Substitutions in a helical minibinder against ATP synthase subunit delta

The binder covered a largely nonpolar surface on the delta subunit of ATP synthase from the Bacteroidota/Chlorobiota group. This surface, in the C-terminal part of the target sequence, comprised helix faces, strands and adjoining loops, where leucines and aromatic residues lay alongside several charged side chains.

Target sequence: MFFSKVAVKYASTLYSEMGTGEKAKAIYEDVEGILGVFDASDDLCRVIGSPVFRESDKLAILVKIFSGKVDDSLVRFIEFLGIRDRISFTREIFAAFIAVADRETGYKNLELASAFDLGDAEVEKLKKELEDYFKCKLKVKVTTDPALLGGFVAKTDEVIVDASVKNQLEKLRKTFGSAGVSLNKF

Starting sequence of the 87-residue binder: GKSYLEEEQEEFEFVKRLVEIIAPRISGKLKELMLKKLGIQKELIDLKEKNKDKEVDPDLMSEIMKIKMRQGEALNEIVEQYKKDNQ

Predicted starting complex, target first:
Amino acid sequence: MFFSKVAVKYASTLYSEMGTGEKAKAIYEDVEGILGVFDASDDLCRVIGSPVFRESDKLAILVKIFSGKVDDSLVRFIEFLGIRDRISFTREIFAAFIAVADRETGYKNLELASAFDLGDAEVEKLKKELEDYFKCKLKVKVTTDPALLGGFVAKTDEVIVDASVKNQLEKLRKTFGSAGVSLNKF
Amino acid sequence: GKSYLEEEQEEFEFVKRLVEIIAPRISGKLKELMLKKLGIQKELIDLKEKNKDKEVDPDLMSEIMKIKMRQGEALNEIVEQYKKDNQ
Repeated sequence: MFFSKVAVKYASTLYSEMGTGEKAKAIYEDVEGILGVFDASDDLCRVIGSPVFRESDKLAILVKIFSGKVDDSLVRFIEFLGIRDRISFTREIFAAFIAVADRETGYKNLELASAFDLGDAEVEKLKKELEDYFKCKLKVKVTTDPALLGGFVAKTDEVIVDASVKNQLEKLRKTFGSAGVSLNKF
Repeated sequence: GKSYLEEEQEEFEFVKRLVEIIAPRISGKLKELMLKKLGIQKELIDLKEKNKDKEVDPDLMSEIMKIKMRQGEALNEIVEQYKKDNQ
């Protein structure tokens, strides 16, 4: 994911001021909540990004939504963005903050496609095993994909582990296809 | 770096642990078939390890291909059982 230089600068500053220390987890969760509100409202995104609305009006909207709902320091940061005429960057800045925080704490995003529906207990056990295998902390997103015919695919931005039955059958087809052995068999 | 065979062994052990974790979510028959397939994979890994410092001759290649045919049969059994369990 690519962020503008403006977003990276403000996100790095926010991280150094609030993203570490005793409050770091609470700030991180509050920023996720802010991004969730943007994700849920096309109208909010449109207003905040539009040059038609005054900076003061955009600021008033964001302060009204988030005051009392997130840590006060985040509201003050939004007000600071207003002073710098950067309200239109609010969503991107907070998204960049999450990316900075994830990188600094060693978290990686992992997409896990499973042929089987998994419960919370299995997901937690799998997350632990995946963290041991990839040697890093993970934020795991789980989906169910019956096309795998069994097994799973674990994917990060750097590595794919494809332990699906579909993949294993395809590998065997390649082994037997060049030798003239029947492929319609497995 | 790790050798191809070392990576294969690590992946095998990882997948085996994951099968045990998902066991409550799959039928007992499907679990049995998945463990059978893992056992065949272990046979292949062990054969490769035993012969890692040798050139592959026709007898070794024949043995490898027989194990790979058994892997394909086991995988087909898994697919059939998976489809039954998800009807």

All structures and effects described here were predicted by a model and remain plausible but experimentally untested. Each variant was made from, and compared with, the best design at that point, called the template. Substitutions were always in the binder, and all residues numbered above 100 belong to the target.

The first variant combined phenylalanine 14 to tyrosine with lysine 68 to arginine and was predicted to destabilize the complex severely. In the template, Phe14 on helix 1 lay against target Glu129, Leu130 and Tyr133, while Lys68 on helix 3 met Leu172 and Phe176. The variant could not be placed reliably on the target, so its contacts were unknown. Burying a hydroxyl or accommodating a broad guanidinium group may have been costly, but the two effects could not be separated.

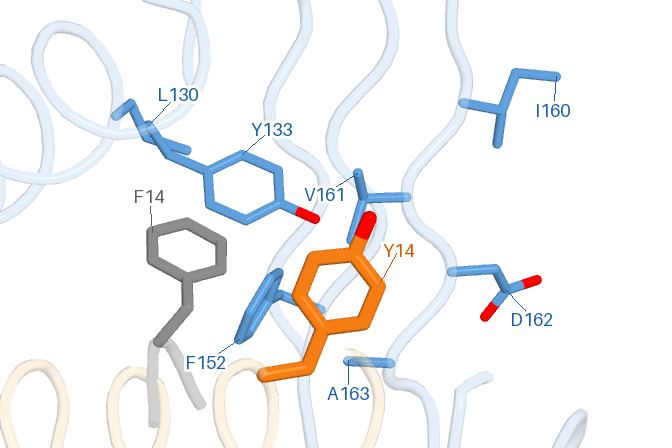
Phenylalanine 14 to tyrosine, overlaid on the template's pose near target Leu130, Tyr133 and Phe152, with the old side chain in gray, the new one in orange and target residues in blue. The close-ups each come from a single predicted structure, whose polar contacts are dashed; the description keeps to bonds found in a majority of the models.

Changing methionine 69 to lysine was predicted to be beneficial. Met69, on helix 3, had rested against target Phe176, whereas the lysine only grazed that ring. The contacts did not explain the gain, although a charged side chain may suit a partly exposed position. This variant became the template.

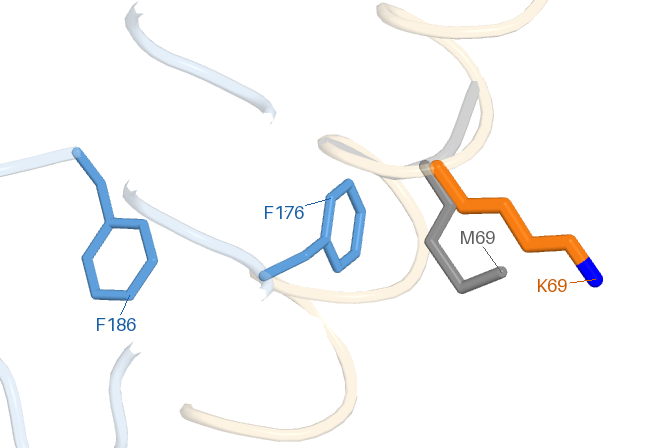
Methionine 69 to lysine, with target Phe176 and Phe186.

With arginine 17 to threonine and tyrosine 82 to leucine, the design was far inferior by the score. Arg17 on helix 1 had formed a salt bridge with target Glu129. Tyr82 on helix 3 had made a hydrogen bond to the backbone of target Ala115 and nestled against Ala115, Phe116 and Leu149. No dependable binding arrangement emerged for the variant. Threonine cannot form the salt bridge, nor leucine the side-chain hydrogen bond, so either substitution could have contributed.

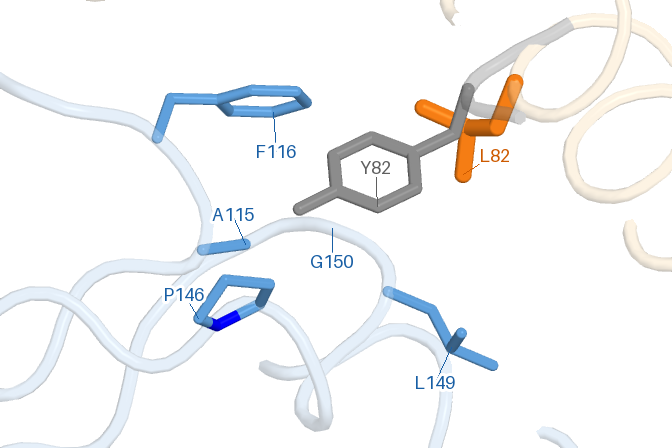
Tyrosine 82 to leucine, beside target Ala115, Phe116 and Leu149.

The substitution of arginine 25 to histidine weakened the modelled interaction. From the end of helix 1, Arg25 had contacted target Leu118 and paired with the charge of Glu122. Histidine still touched Glu122 and formed a hydrogen bond to it, but lost both the salt bridge and the Leu118 contact. A shorter, mostly uncharged side chain was probably less able to span these two residues.

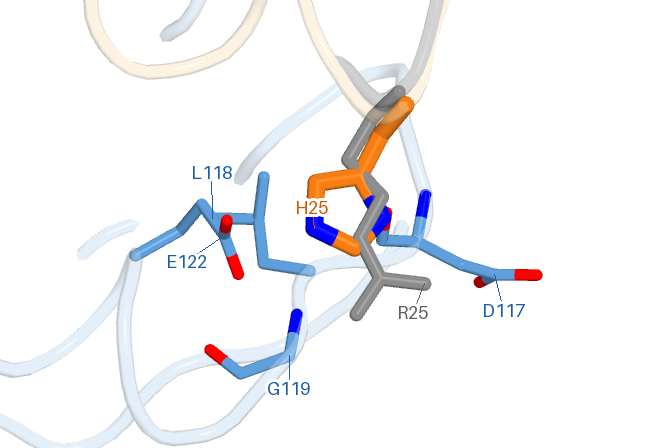
Arginine 25 to histidine, near target Leu118 and Glu122.

On helix 2, methionine 34 to tryptophan together with lysine 37 to histidine was predicted to be deleterious. Met34 had leaned on target Phe116, whereas the larger tryptophan lay against Gly150, Gly151 and Val165. His37 found no stable partner to replace the hydrogen bond from Lys37 to target Gln168. Elsewhere, binder Leu18 gained contact with target Glu129, and binder Lys48 with Leu183. The new contacts apparently did not make up for those lost, though neither substitution was tested alone.

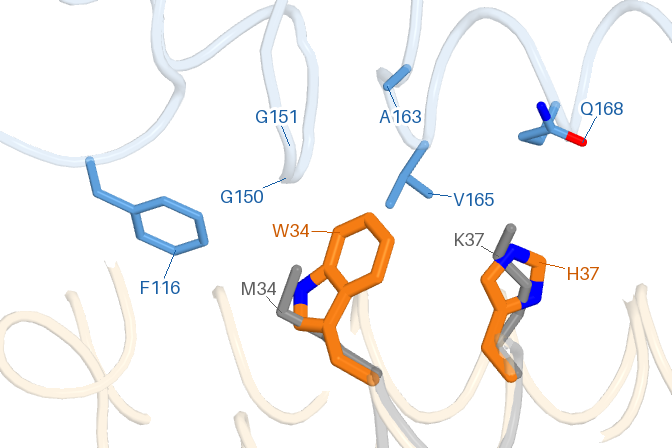
Methionine 34 to tryptophan and lysine 37 to histidine, with target Phe116, Gly150, Gly151, Val165 and Gln168.

A variant carrying glutamate 11 to leucine and tyrosine 82 to isoleucine was inferior by the score. Position 11, on helix 1, made only marginal contact with the target as either residue. Ile82 still reached target Phe116 but gave up the backbone hydrogen bond and the packing against Ala115 and Leu149, and binder Val79 also lost contact with Leu149. These losses made position 82 the likelier cause, without excluding an effect at position 11.

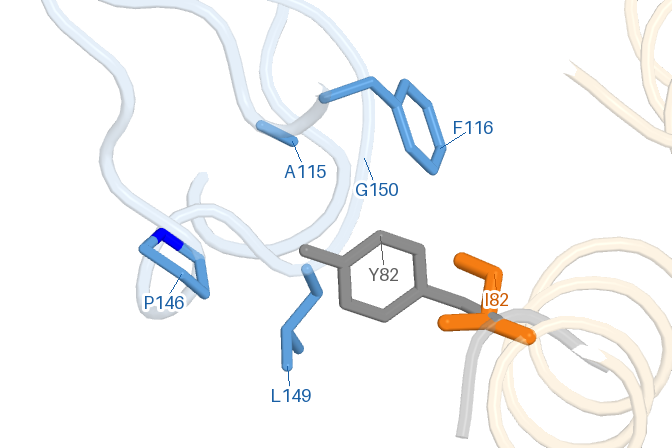
Tyrosine 82 to isoleucine, beside target Ala115, Phe116, Pro146 and Leu149.

Changing asparagine 76 to glutamate was predicted to be neutral, and the template was kept. Both side chains at this helix 3 position merely brushed target Leu169. With so little contact, the added charge presumably had little to gain or disrupt.

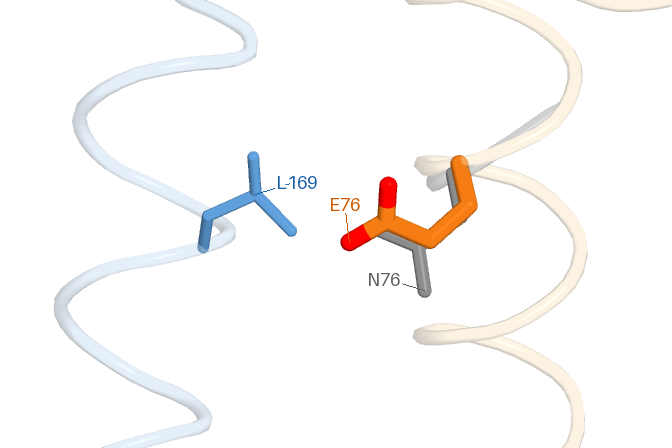
Asparagine 76 to glutamate, near target Leu169.

The pairing of phenylalanine 14 to leucine with glutamine 71 to isoleucine was predicted to stabilize the complex greatly. Leu14 met the same target residues as the aromatic ring had, namely Glu129, Leu130 and Tyr133, and nearby binder Leu18 gained contact with Glu129. On helix 3, position 71 only skimmed target Leu172 both before and after. Leucine may have let helix 1 settle more closely, and isoleucine may have been a better nonpolar neighbor for Leu172, but the small contact changes did not show which mattered. Both substitutions were carried into the new template.

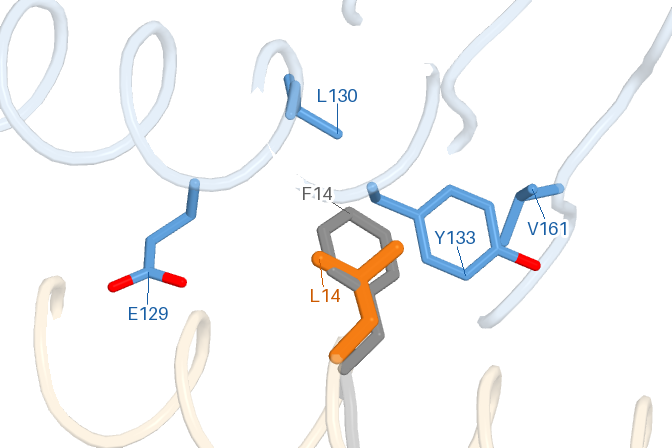
Phenylalanine 14 to leucine, with target Glu129, Leu130, Tyr133 and Val161.

When leucine 14 to isoleucine was combined with lysine 37 to glycine, the modelled interaction became much weaker. Ile14 kept target Glu129 and Tyr133 but no longer reached Leu130, and binder Leu18 lost Glu129. Glycine removed the hydrogen bond to target Gln168. Isoleucine branches close to the backbone and glycine tends to loosen helices, so poorer fit, a less stable helix 2 or both could have added to the loss.

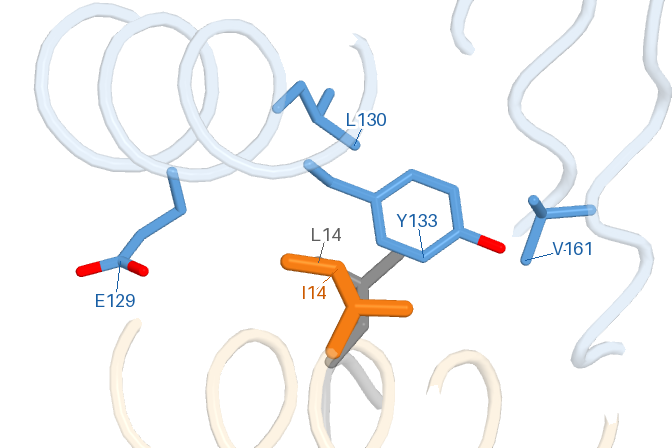
Leucine 14 to isoleucine, with target Glu129, Leu130 and Tyr133.

The single substitution of isoleucine 21 to methionine was predicted to be strongly deleterious. Ile21, on helix 1, had sat against Glu122, Lys125 and Leu126 of a target helix. Methionine kept the latter two but exchanged Glu122 for Glu129, which binder Leu18 ceased to touch. A new contact between binder Asn76 and target Phe186 evidently did not compensate. The compact isoleucine probably fitted between the helices better than a longer, flexible chain.

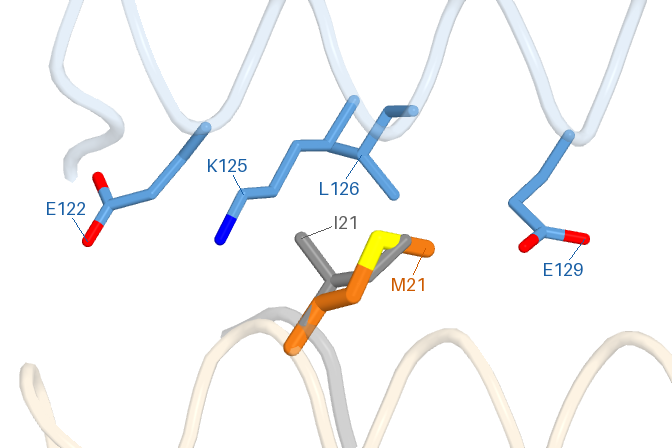
Isoleucine 21 to methionine, facing target Glu122, Lys125, Leu126 and Glu129.

At the same position, isoleucine 21 to tyrosine gave a design far inferior by the score. Tyrosine also shifted from target Glu122 to Glu129, and binder Leu18 again lost its contact there. A hydrogen bond from Tyr21 to Glu129 did not rescue the variant. Since two chemically different, longer residues behaved alike, shape appeared to be the main constraint at this position.

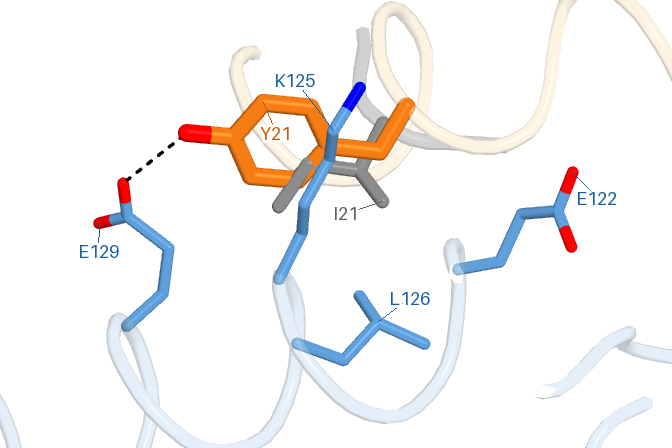
Isoleucine 21 to tyrosine, facing target Glu122, Lys125, Leu126 and Glu129.

Changing glutamate 11 to glutamine left the modelled interaction about as strong as before. In this template Glu11 rested on target Val161. Glutamine kept that contact and added Tyr133, while binder Asn76 picked up target Phe186. Neither removing the charge nor adding these contacts brought a clear advantage, and the substitution was not retained.

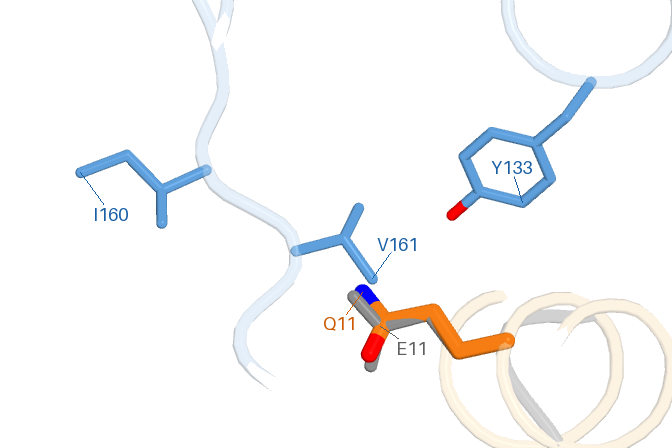
Glutamate 11 to glutamine, near target Tyr133, Ile160 and Val161.

The substitution of arginine 17 to alanine was predicted to be neutral, so the template stayed as it was. Alanine still touched target Glu129 but could not form the salt bridge. Exposed ion pairs often contribute little because water competes for both charges, which may have applied here. The result also cast suspicion on position 82 in the earlier variant with Thr17 and Leu82, although that variant had a different template and threonine is less suited to helices than alanine.

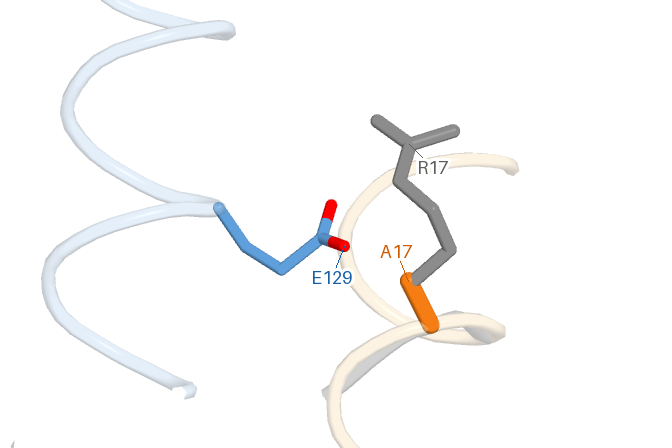
Arginine 17 to alanine, opposite target Glu129.

Changing leucine 18 to arginine was predicted to destabilize the complex substantially. From helix 1, Leu18 had contacted target Leu126, Glu129 and Phe152. Arginine kept Leu126 and Phe152, reached Gly151 and formed a hydrogen bond to Ser114, while binder Leu14 gained contact with Phe152. The cost of placing a charge among nonpolar residues probably outweighed these additions.

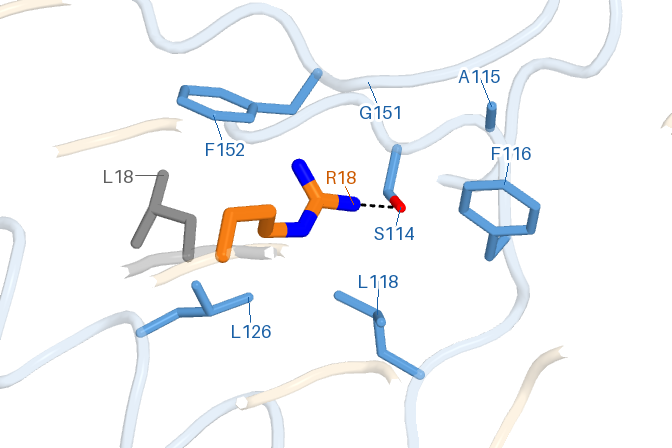
Leucine 18 to arginine, among target Ser114, Leu126, Gly151 and Phe152.

With leucine 18 to methionine, the modelled interaction grew stronger. Methionine preserved the contacts with target Leu126 and Phe152 and traded Glu129 for Leu130. Flexible like arginine but uncharged, it plausibly filled this hydrophobic patch more fully without the same cost of shedding water. The gain also suggested that contact between position 18 and Glu129, lost in several inferior variants, was not itself essential. This substitution was retained.

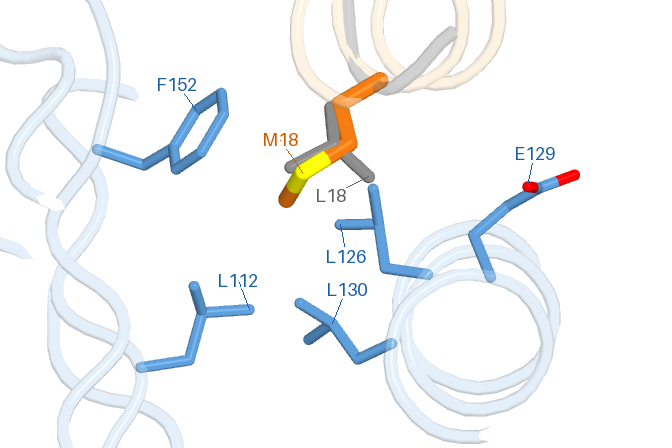
Leucine 18 to methionine, among target Leu112, Leu126, Glu129, Leu130 and Phe152.

That variant was the best design overall. It carried phenylalanine 14 to leucine, leucine 18 to methionine, methionine 69 to lysine and glutamine 71 to isoleucine. It was far superior to the starting design by the score, and its interface was predicted with confidence.

Final binder sequence: GKSYLEEEQEEFELVKRMVEIIAPRISGKLKELMLKKLGIQKELIDLKEKNKDKEVDPDLMSEIMKIKKRIGEALNEIVEQYKKDNQ

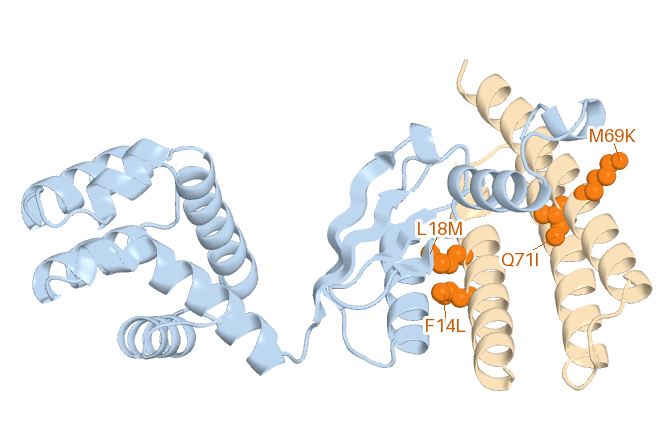
The final complex, with the target in pale blue, the binder in pale orange and the side chains that differ from the start as orange spheres.

Taken together, the predictions favored well-fitted nonpolar side chains along binder helix 1, facing target Leu126, Leu130, Tyr133 and Phe152. Single substitutions supported methionine at position 18 and isoleucine at position 21. Leucine was favored at position 14, though only as tested with Ile71, which lay against target Leu172 in the final model. Around target Phe116, the best design kept binder Ile22, Ile26, Leu30, Met34 and Tyr82, the last also bonding to the backbone of Ala115. Binder Met65, Lys68, Leu75 and Val79 extended the interface along helix 3, although none was varied alone.

Among polar contacts, the predictions preferred arginine to histidine at position 25, although in the final model it touched target Leu118 and Glu122 without a salt bridge. They also supported keeping Lys37 and Tyr82, with the caveat that each was replaced only in paired substitutions. Positions 11, 17 and 76 tolerated the single changes tried, and position 69 did better with lysine than with methionine. The changes to avoid, by these predictions, were a positive charge at position 18, a longer side chain at position 21 and, less certainly, tyrosine or isoleucine at position 14 and loss of the hydrogen bonds to target Ala115 and Gln168.